Side-chain substitutions in a minibinder against a ketoreductase domain

The target is a ketoreductase (KR) domain-containing protein, and the binder is an 86-residue minibinder.

Target sequence: MSVLIFGSKGLGAALARRLAGQRVHVASRSQDALETLAKDTGCSFSVCDVTKEGEVKRVVEEVGDVKGLVYAVGNIVVKPPSRVTRKDLMDCFLLNTVPAIEAVVAAQTSLKQNKGSVVLFSTVASRVGLPSHTVIASAKGAVEAATRSLACDLAPDVRVNCIAPSLVESPLGKTVAANPKIAEAIAGTHPLKRLGTSDDLASLTEFLLKDDSSWITGQILSVDGGKSCLLK

Starting binder sequence: MSIEELRKFFEKFLNAPPEEREEVAKEFIKKVNKEMEESDDSDDDDGSGGFTEEEEKALIRMAEIMIEIDMYSDDEDSEVDPSALQ

In silico complex, binder last:
């Protein structure tokens, strides 16, 4: 029985490292990232572009015996409303929403047999209005709706939950935060006064994949330092 | 640094290949740090670092967007319009 992770950087990599010693399969576009992760953790992998028709289903079928499913692939689209195009909306949905749903659908028989768990990802931008985020917020809002609907349809056999993150540290983020005033301003927009880490997201993801969370399904869980729900 | 200068840098960052973006960001932060230090030439130094309130908001917003781009595993598909700094 395997945990199947779509995404090999950031959260996906952090989760694969936390699950080292278990049967983990990771899929992404990046051969180099996958090879590094396999070397470090012993995971198996597939090179996969989730936006290409049939590719998600192929990977799910290659794994076969799925107990945990995580869709951590995404992007960002930041445009004021006057600059938004139909193509922006369609492309964003194709990357962020369509493959998340396709993965669950393709794995549903295996997930049911295994009493499995699914973790999807939205964004703080779907929880509170952020300037110029309509395109990504809409696609990730659809992921939140899909989480509830899939959880309903797959209960009692399969649990489906979603994590809504805010800003997470990255190599580029460390470079930008080298200016103390910038670092303080960005951290200060979060009640907990820091950026998140990939491990902040991966630890909850791991918990949601375990039987310890067996009473949790259909939930959108904000892991955002309080940004979406607290004024400070 | 003016709003137009920030927008030009942001365009440079967005147009750079993903593998070059961290170096472009380092160059930018170095320039921002230098301008904040040079604000000591002001007779009435208020600690703003030589940036207006509007310029600081644009700088912070740009930094947030740069971090967002880097968070995702497939940042070549990210679409950011430089006018989002407004």
């Amino acid at each position: 029985m395997s945990v199947l992770i779509f995404g090999s950087k950031g959260l996906g990599a952090a989760l694969a490292r936390r699950l080292a010693g278990q049967r983990v399969h990771v899929a992404s576009r990046s051969q180099d990232a996958l090879e590094t992760l396999a070397k470090d953790t012993g995971c198996s992998f597939s090179v996969c572009d989730v936006t290409k028709e049939g590719e998600v289903k192929r990977v799910v079928e290659e794994v076969g015996d799925v107990k945990g499913l995580v869709y951590a692939v995404g992007n960002i689209v930041v445009k004021p409303p006057s600059r938004v195009t139909r193509k922006d909306l369609m492309d964003c949905f194709l990357l962020n929403t369509v493959p998340a749903i396709e993965a669950v659908v393709a794995a549903q028989t295996s997930l049911k047999q295994n009493k499995g768990s699914v973790v999807l990802f939205s964004t703080v931008a779907s929880r509170v209005g952020l300037p110029s985020h309509t395109v990504i917020a809409s696609a990730k809002g659809a992921v939140e709706a899909a989480t509830r609907s899939l959880a309903c349809d797959l209960a009692p056999d399969v649990r489906v939950n979603c994590i809504a993150p805010s800003l997470v540290e990255s190599p580029l983020g460390k470079t930008v935060a080298a200016n103390p005033k910038i670092a303080e301003a960005i951290a200060g927009t979060h009640p907990l006064k820091r950026l998140g880490t990939s491990d902040d997201l991966a630890s909850l993801t791991e918990f949601l994949l375990k039987d310890d969370s067996s009473w949790i399904t259909g939930q959108i869980l904000s892991v955002d330092g309080g940004k979406s729900c607290l004024l400070k | 640094m003016s709003i137009e200068e920030l927008r030009k840098f942001f365009e440079k960052f967005l147009n750079a290949p993903p593998e070059e973006r961290e170096e472009v960001a380092k160059e930018f932060i170095k320039k921002v740090n230098k301008e904040m230090e040079e604000s000591d030439d002001s007779d009435d130094d208020d600690g703003s670092g030589g940036f207006t309130e509007e310029e600081e908001k644009a700088l912070i917003r740009m930094a947030e967007i740069m971090i967002e781009i880097d968070m995702y595993s497939d940042d070549e598909d990210s679409e950011v319009d430089p006018s989002a700094l407004q």

The site includes a helical region of the target from P171 to T189, neighbouring loops bearing H133 and L167, and a short strand from I76 to V78. The binder meets it mainly through its second and third helices and a C-terminal strand. All structures and binding effects here are computed rather than measured, and may be mistaken. Each variant is compared with the parent, the best design so far. Target residues are marked as such; all others are the binder's.

1. In I29M+D70E, the replaced I29 of helix 2 rests on target V176, while D70 of helix 3 hydrogen-bonds to target S170 and the backbone of target L172. The predicted verdict is unchanged binding. M29 extends to target N179 and I182, but I60 loses the latter, so packing may simply be redistributed. E70 keeps both hydrogen bonds.

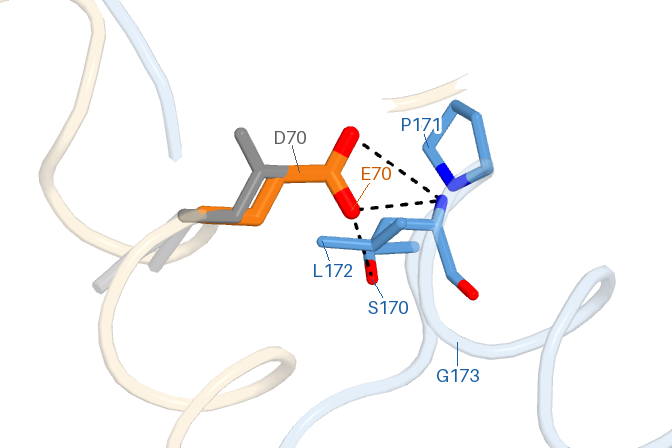
D70E beside target S170 and L172, with the old side chain gray, the new one orange and target residues blue. The close-ups each come from a single predicted structure, whose polar contacts are dashed; the discussion ignores those that don't recur across predictions.

2. R61L+Y72L alters helix 3, where R61 grazes target P131 and Y72 lies against target G74, N75 and I76. The modelled interface is likely as good as the parent's. L61 makes no lasting contact and L72 covers the same residues as tyrosine, suggesting that this patch does not require an aromatic ring.

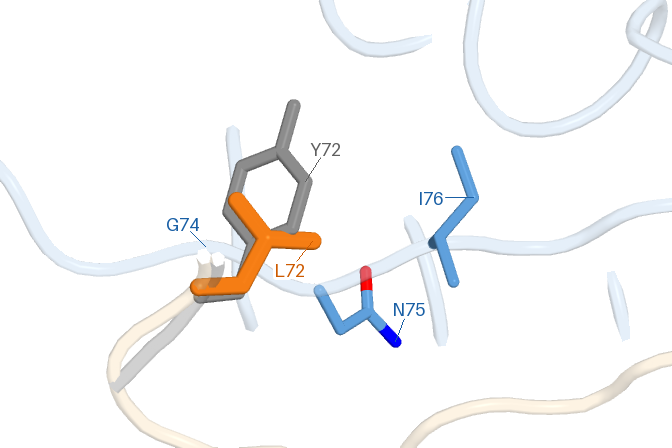
Y72L with target G74, N75 and I76.

3. A25V+E79K replaces a helix 2 alanine that scarcely reaches target L172 and T175, and a glutamate that pairs by its backbone with the target strand, close to target D88. Predicted engagement of the target intensifies, and this variant becomes the parent. V25 packs against target L172, T175 and V176. K79 preserves the strand pairing and forms salt bridges with target D88 and D91. Filling a gap and turning repulsion into attraction could each help, though their shares cannot be separated.

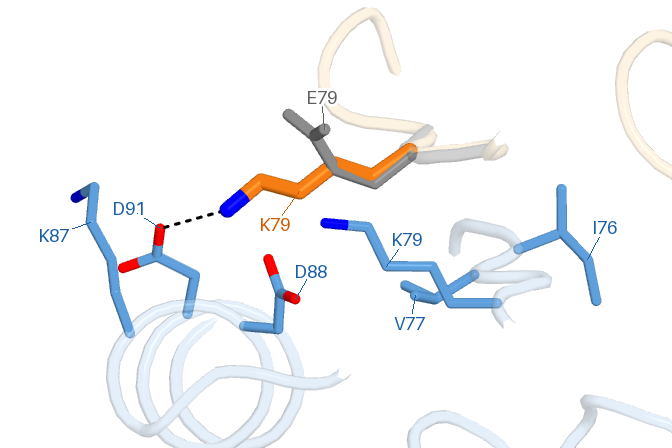
E79K with target I76, V77, D88 and D91.

4. In I29M+D77N, I29 starts against target V176 and A178, and the loop residue D77 has a salt bridge to target R29 and a backbone hydrogen bond to target N75. Predicted binding holds steady. M29 again reaches target N179 and I182, while V25 loses target V176. N77 keeps only the backbone bond, so the salt bridge may contribute little.

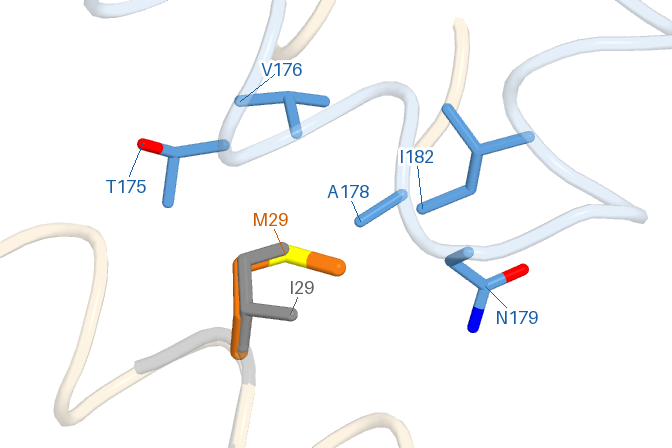
I29M with target V176, N179 and I182.

5. S48F+E64L changes a loop serine at the edge of target K181 and a helix 3 glutamate lying on target L167 and I186. Binding is predicted to improve, and both substitutions are carried forward. F48 packs against target K181 and I182, L64 adds target T189 to the glutamate's contacts, and I67 gains target L195. Leucine probably suits this largely nonpolar surface better than a carboxylate, and phenylalanine covers more than serine, but neither is tested alone.

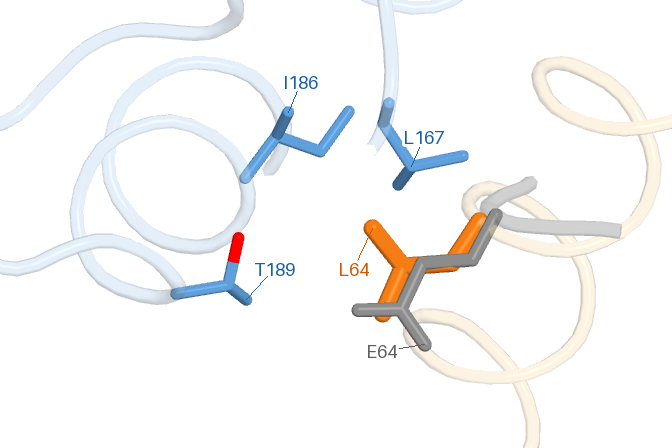
E64L with target L167, I186 and T189.

6. I29M+D70E is applied to the new parent, in which I29 touches target V176 and D70 bonds to target S170 and L172. The predicted verdict is again no change in binding. E70 retains those bonds, and M29 gains target I182 as V25 loses target V176, which may amount to an even exchange.

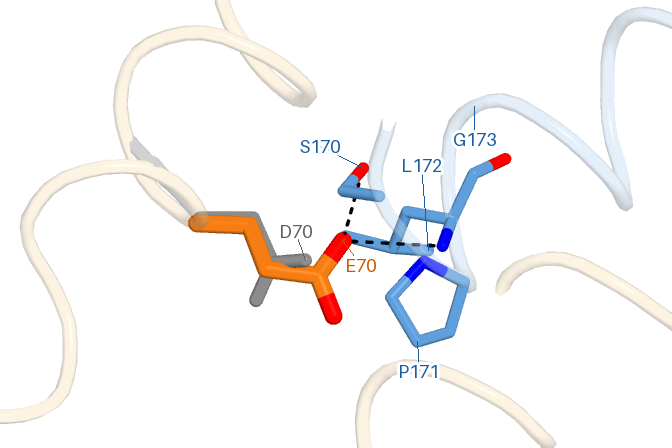
D70E with target S170, P171, L172 and G173.

7. I60L+M71Q concerns helix 3, where I60 contacts target I182 and A185, and M71 contacts target L167 and V168. The computed interface likely equals that of the parent. L60 shifts to target A185, I186 and T189. Q71 gives up target L167 but hydrogen-bonds to the backbone of target V168, perhaps compensating for the lost packing.

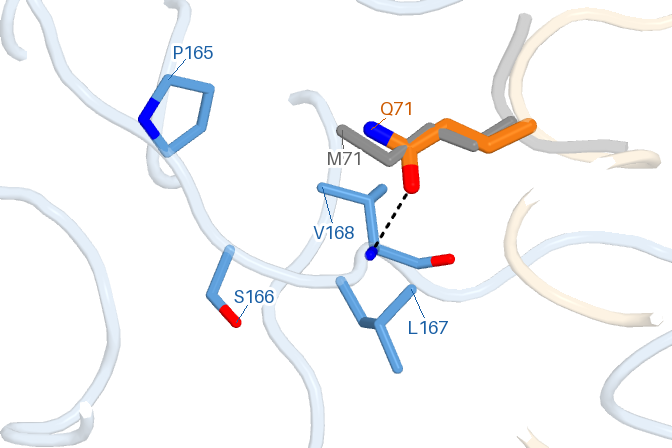
M71Q with target L167 and V168.

8. S78R+S83Y replaces two loop serines: S78 hydrogen-bonds to the backbone of target I76, and S83 lightly brushes target P80 and R83. Modelled engagement persists unchanged. R78 still lies against target I76 without the hydrogen bond, and Y83 settles on target R83. These effects are either small or offset each other.

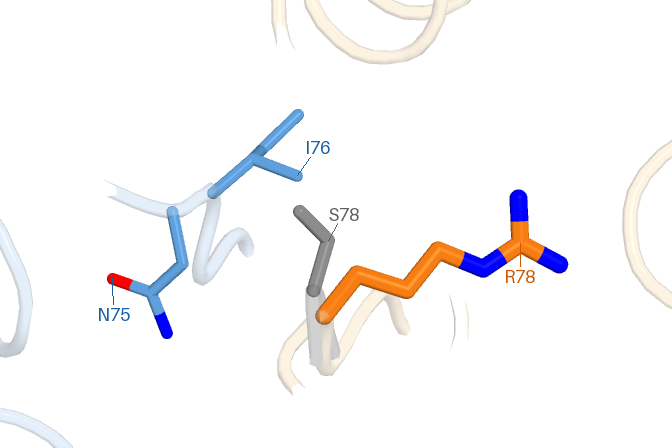
S78R with target N75 and I76.

9. In K26H+D75S, K26 of helix 2 initially rests on target T175, and D75, late in helix 3, holds target R29 by a salt bridge and a backbone hydrogen bond. Predicted binding stays level. H26 hardly reaches the threonine and S75 has no stable contact, implying that neither original interaction carries much weight.

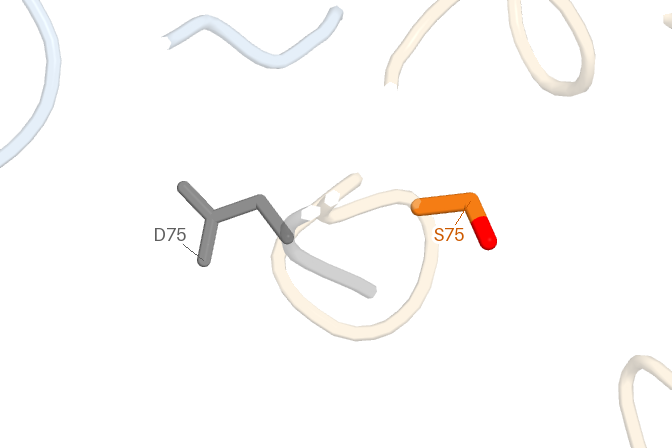
D75S, with the old binder superposed on the new pose and no target residue near enough to draw.

10. D46N+S83E alters two loop residues with only glancing contacts, D46 to target K181 and S83 to target P80 and R83. Binding is expected to remain essentially the same. N46 makes no persistent contact, and E83 lies on target P80 without a salt bridge to target R83. Both positions appear peripheral.

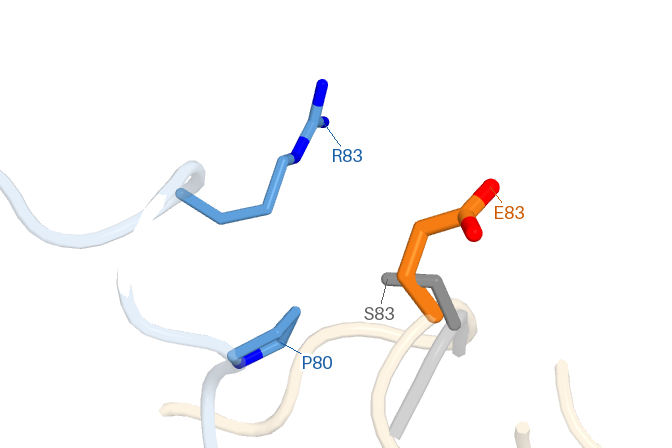
S83E with target P80 and R83.

11. Y72F+D75Y removes the hydroxyl from the ring covering target G74, N75 and I76, and replaces the aspartate paired with target R29. The computed verdict is unaltered binding. F72 keeps the same packing, whereas Y75 finds no steady partner. Both the hydroxyl and the salt bridge therefore seem dispensable.

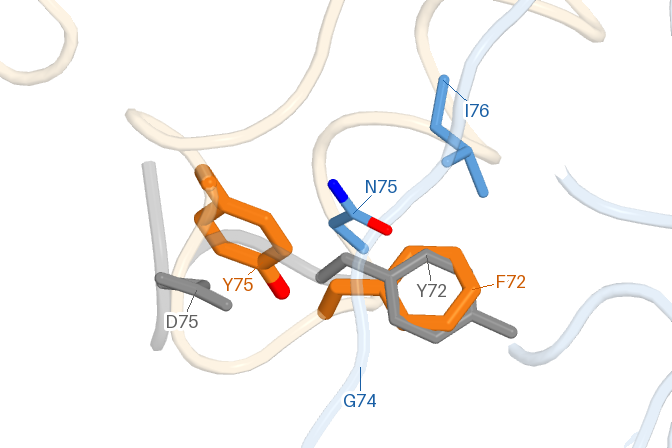
Y72F+D75Y near target G74, N75 and I76, with the old binder superposed on the new pose.

12. In V32F+E68K, V32 of helix 2 only skims target N179 and I182, while E68 of helix 3 sits among target I76, H133 and L167, hydrogen-bonded to the histidine. The predicted interface is likely worse than the parent's, and the variant is set aside. F32 packs on target N179 and I182, but I60 loses the latter. K68 still hydrogen-bonds to target H133, though it no longer packs against it. Crowding by the ring or an unsuitable positive charge could be responsible; the contacts do not settle which.

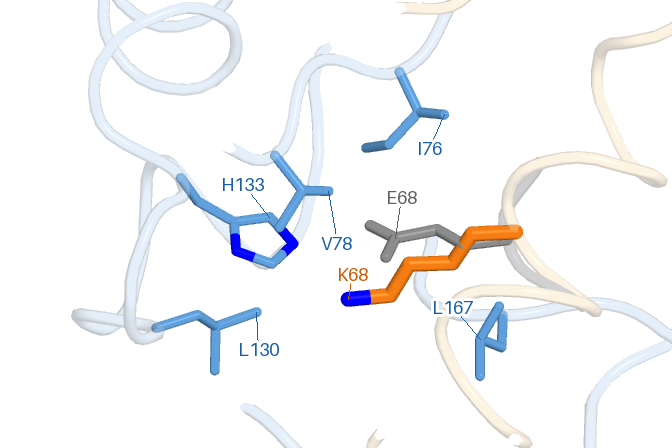
E68K with target I76, H133 and L167.

13. R21Y+E22Q changes adjacent helix 2 residues: R21 is marginally in reach of target L172, and E22 hydrogen-bonds to target T175. Predicted engagement stays as it was. Both new residues pack on target L172, and Q22 keeps the threonine bond while adding one to the backbone of target P171. The contacts leave the absence of a gain unexplained.

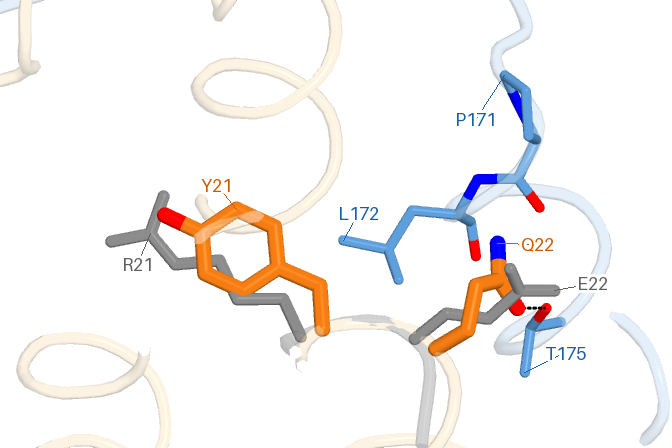
R21Y+E22Q with target P171, L172 and T175.

14. D70S+D75N removes two carboxylates, one bonded to target S170 and the backbone of target L172, the other paired with target R29. Modelled binding holds steady. S70 keeps the hydrogen bond to target S170 but loses the backbone bond, and the new asparagine makes no lasting contact. Position 70 apparently can do without a charge.

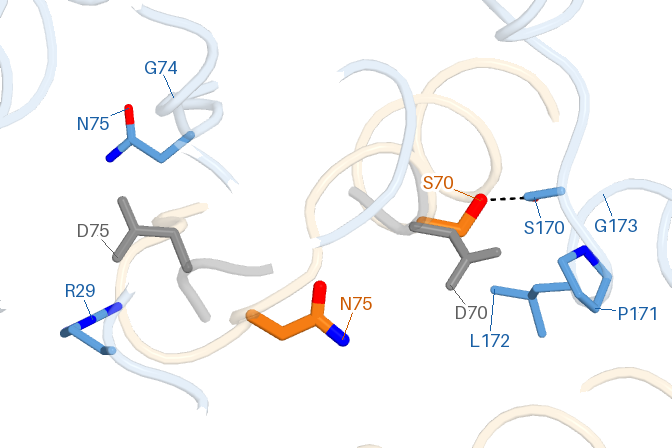
D70S+D75N with target R29, S170 and L172.

15. D70I+D75S replaces the same aspartates, the partners of target S170 and L172 and of target R29. Binding is predicted to weaken, and the parent is retained. I70 packs on target L172 and G173 without hydrogen bonds, S75 makes only faint contacts, and F13 and V25 both lose target L172. Because D75S is tolerated in variant 9, isoleucine is the likelier cause. Unlike aspartate, glutamate or serine, it cannot bond to target S170, and its branched side chain may disturb neighbouring packing.

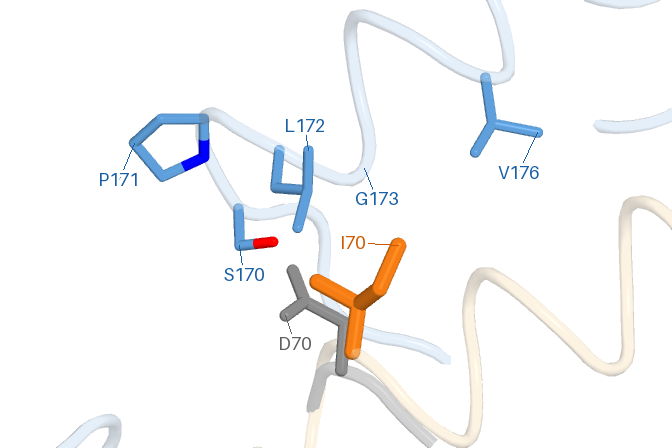
D70I with target S170, L172 and G173.

The best design overall is variant 5, carrying A25V+S48F+E64L+E79K. Its interface is modelled with confidence, and it is predicted to bind better than the starting design.

Final binder sequence: MSIEELRKFFEKFLNAPPEEREEVVKEFIKKVNKEMEESDDSDDDDGFGGFTEEEEKALIRMALIMIEIDMYSDDEDSKVDPSALQ

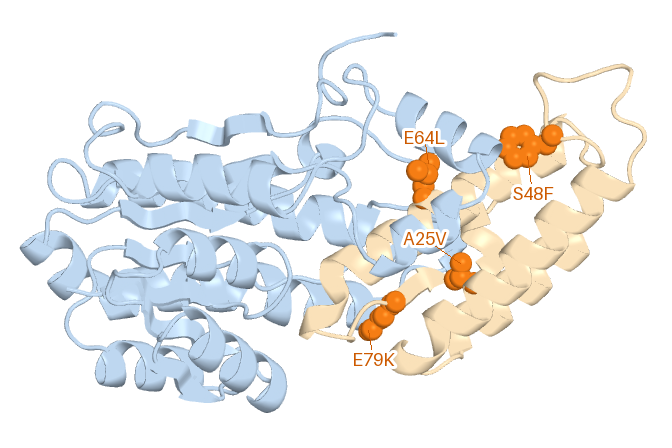
The final complex, with the target pale blue, the binder pale orange and the side chains that differ from the start as orange spheres.

The predictions favor nonpolar coverage of the target's helical region: valine at binder position 25 against target L172 and V176, phenylalanine at 48 against target K181 and I182, and leucine at 64 against target L167 and I186, supported by aliphatic residues at 29, 60 and 67. They also favor backbone pairing of positions 79 and 81 with the target strand, with lysine at 79 facing target D88 and D91. The evidence for positions 25, 48, 64 and 79 comes from paired substitutions.

Position 70 appears to need a hydrogen-bonding partner for target S170, whether aspartate, glutamate or serine. Position 72 accepts tyrosine, phenylalanine or leucine, and positions 46, 75 and 83 seem permissive. The models argue against isoleucine at 70, against combining phenylalanine at 32 with lysine at 68 and, more tentatively, against acidic side chains at 64 and 79.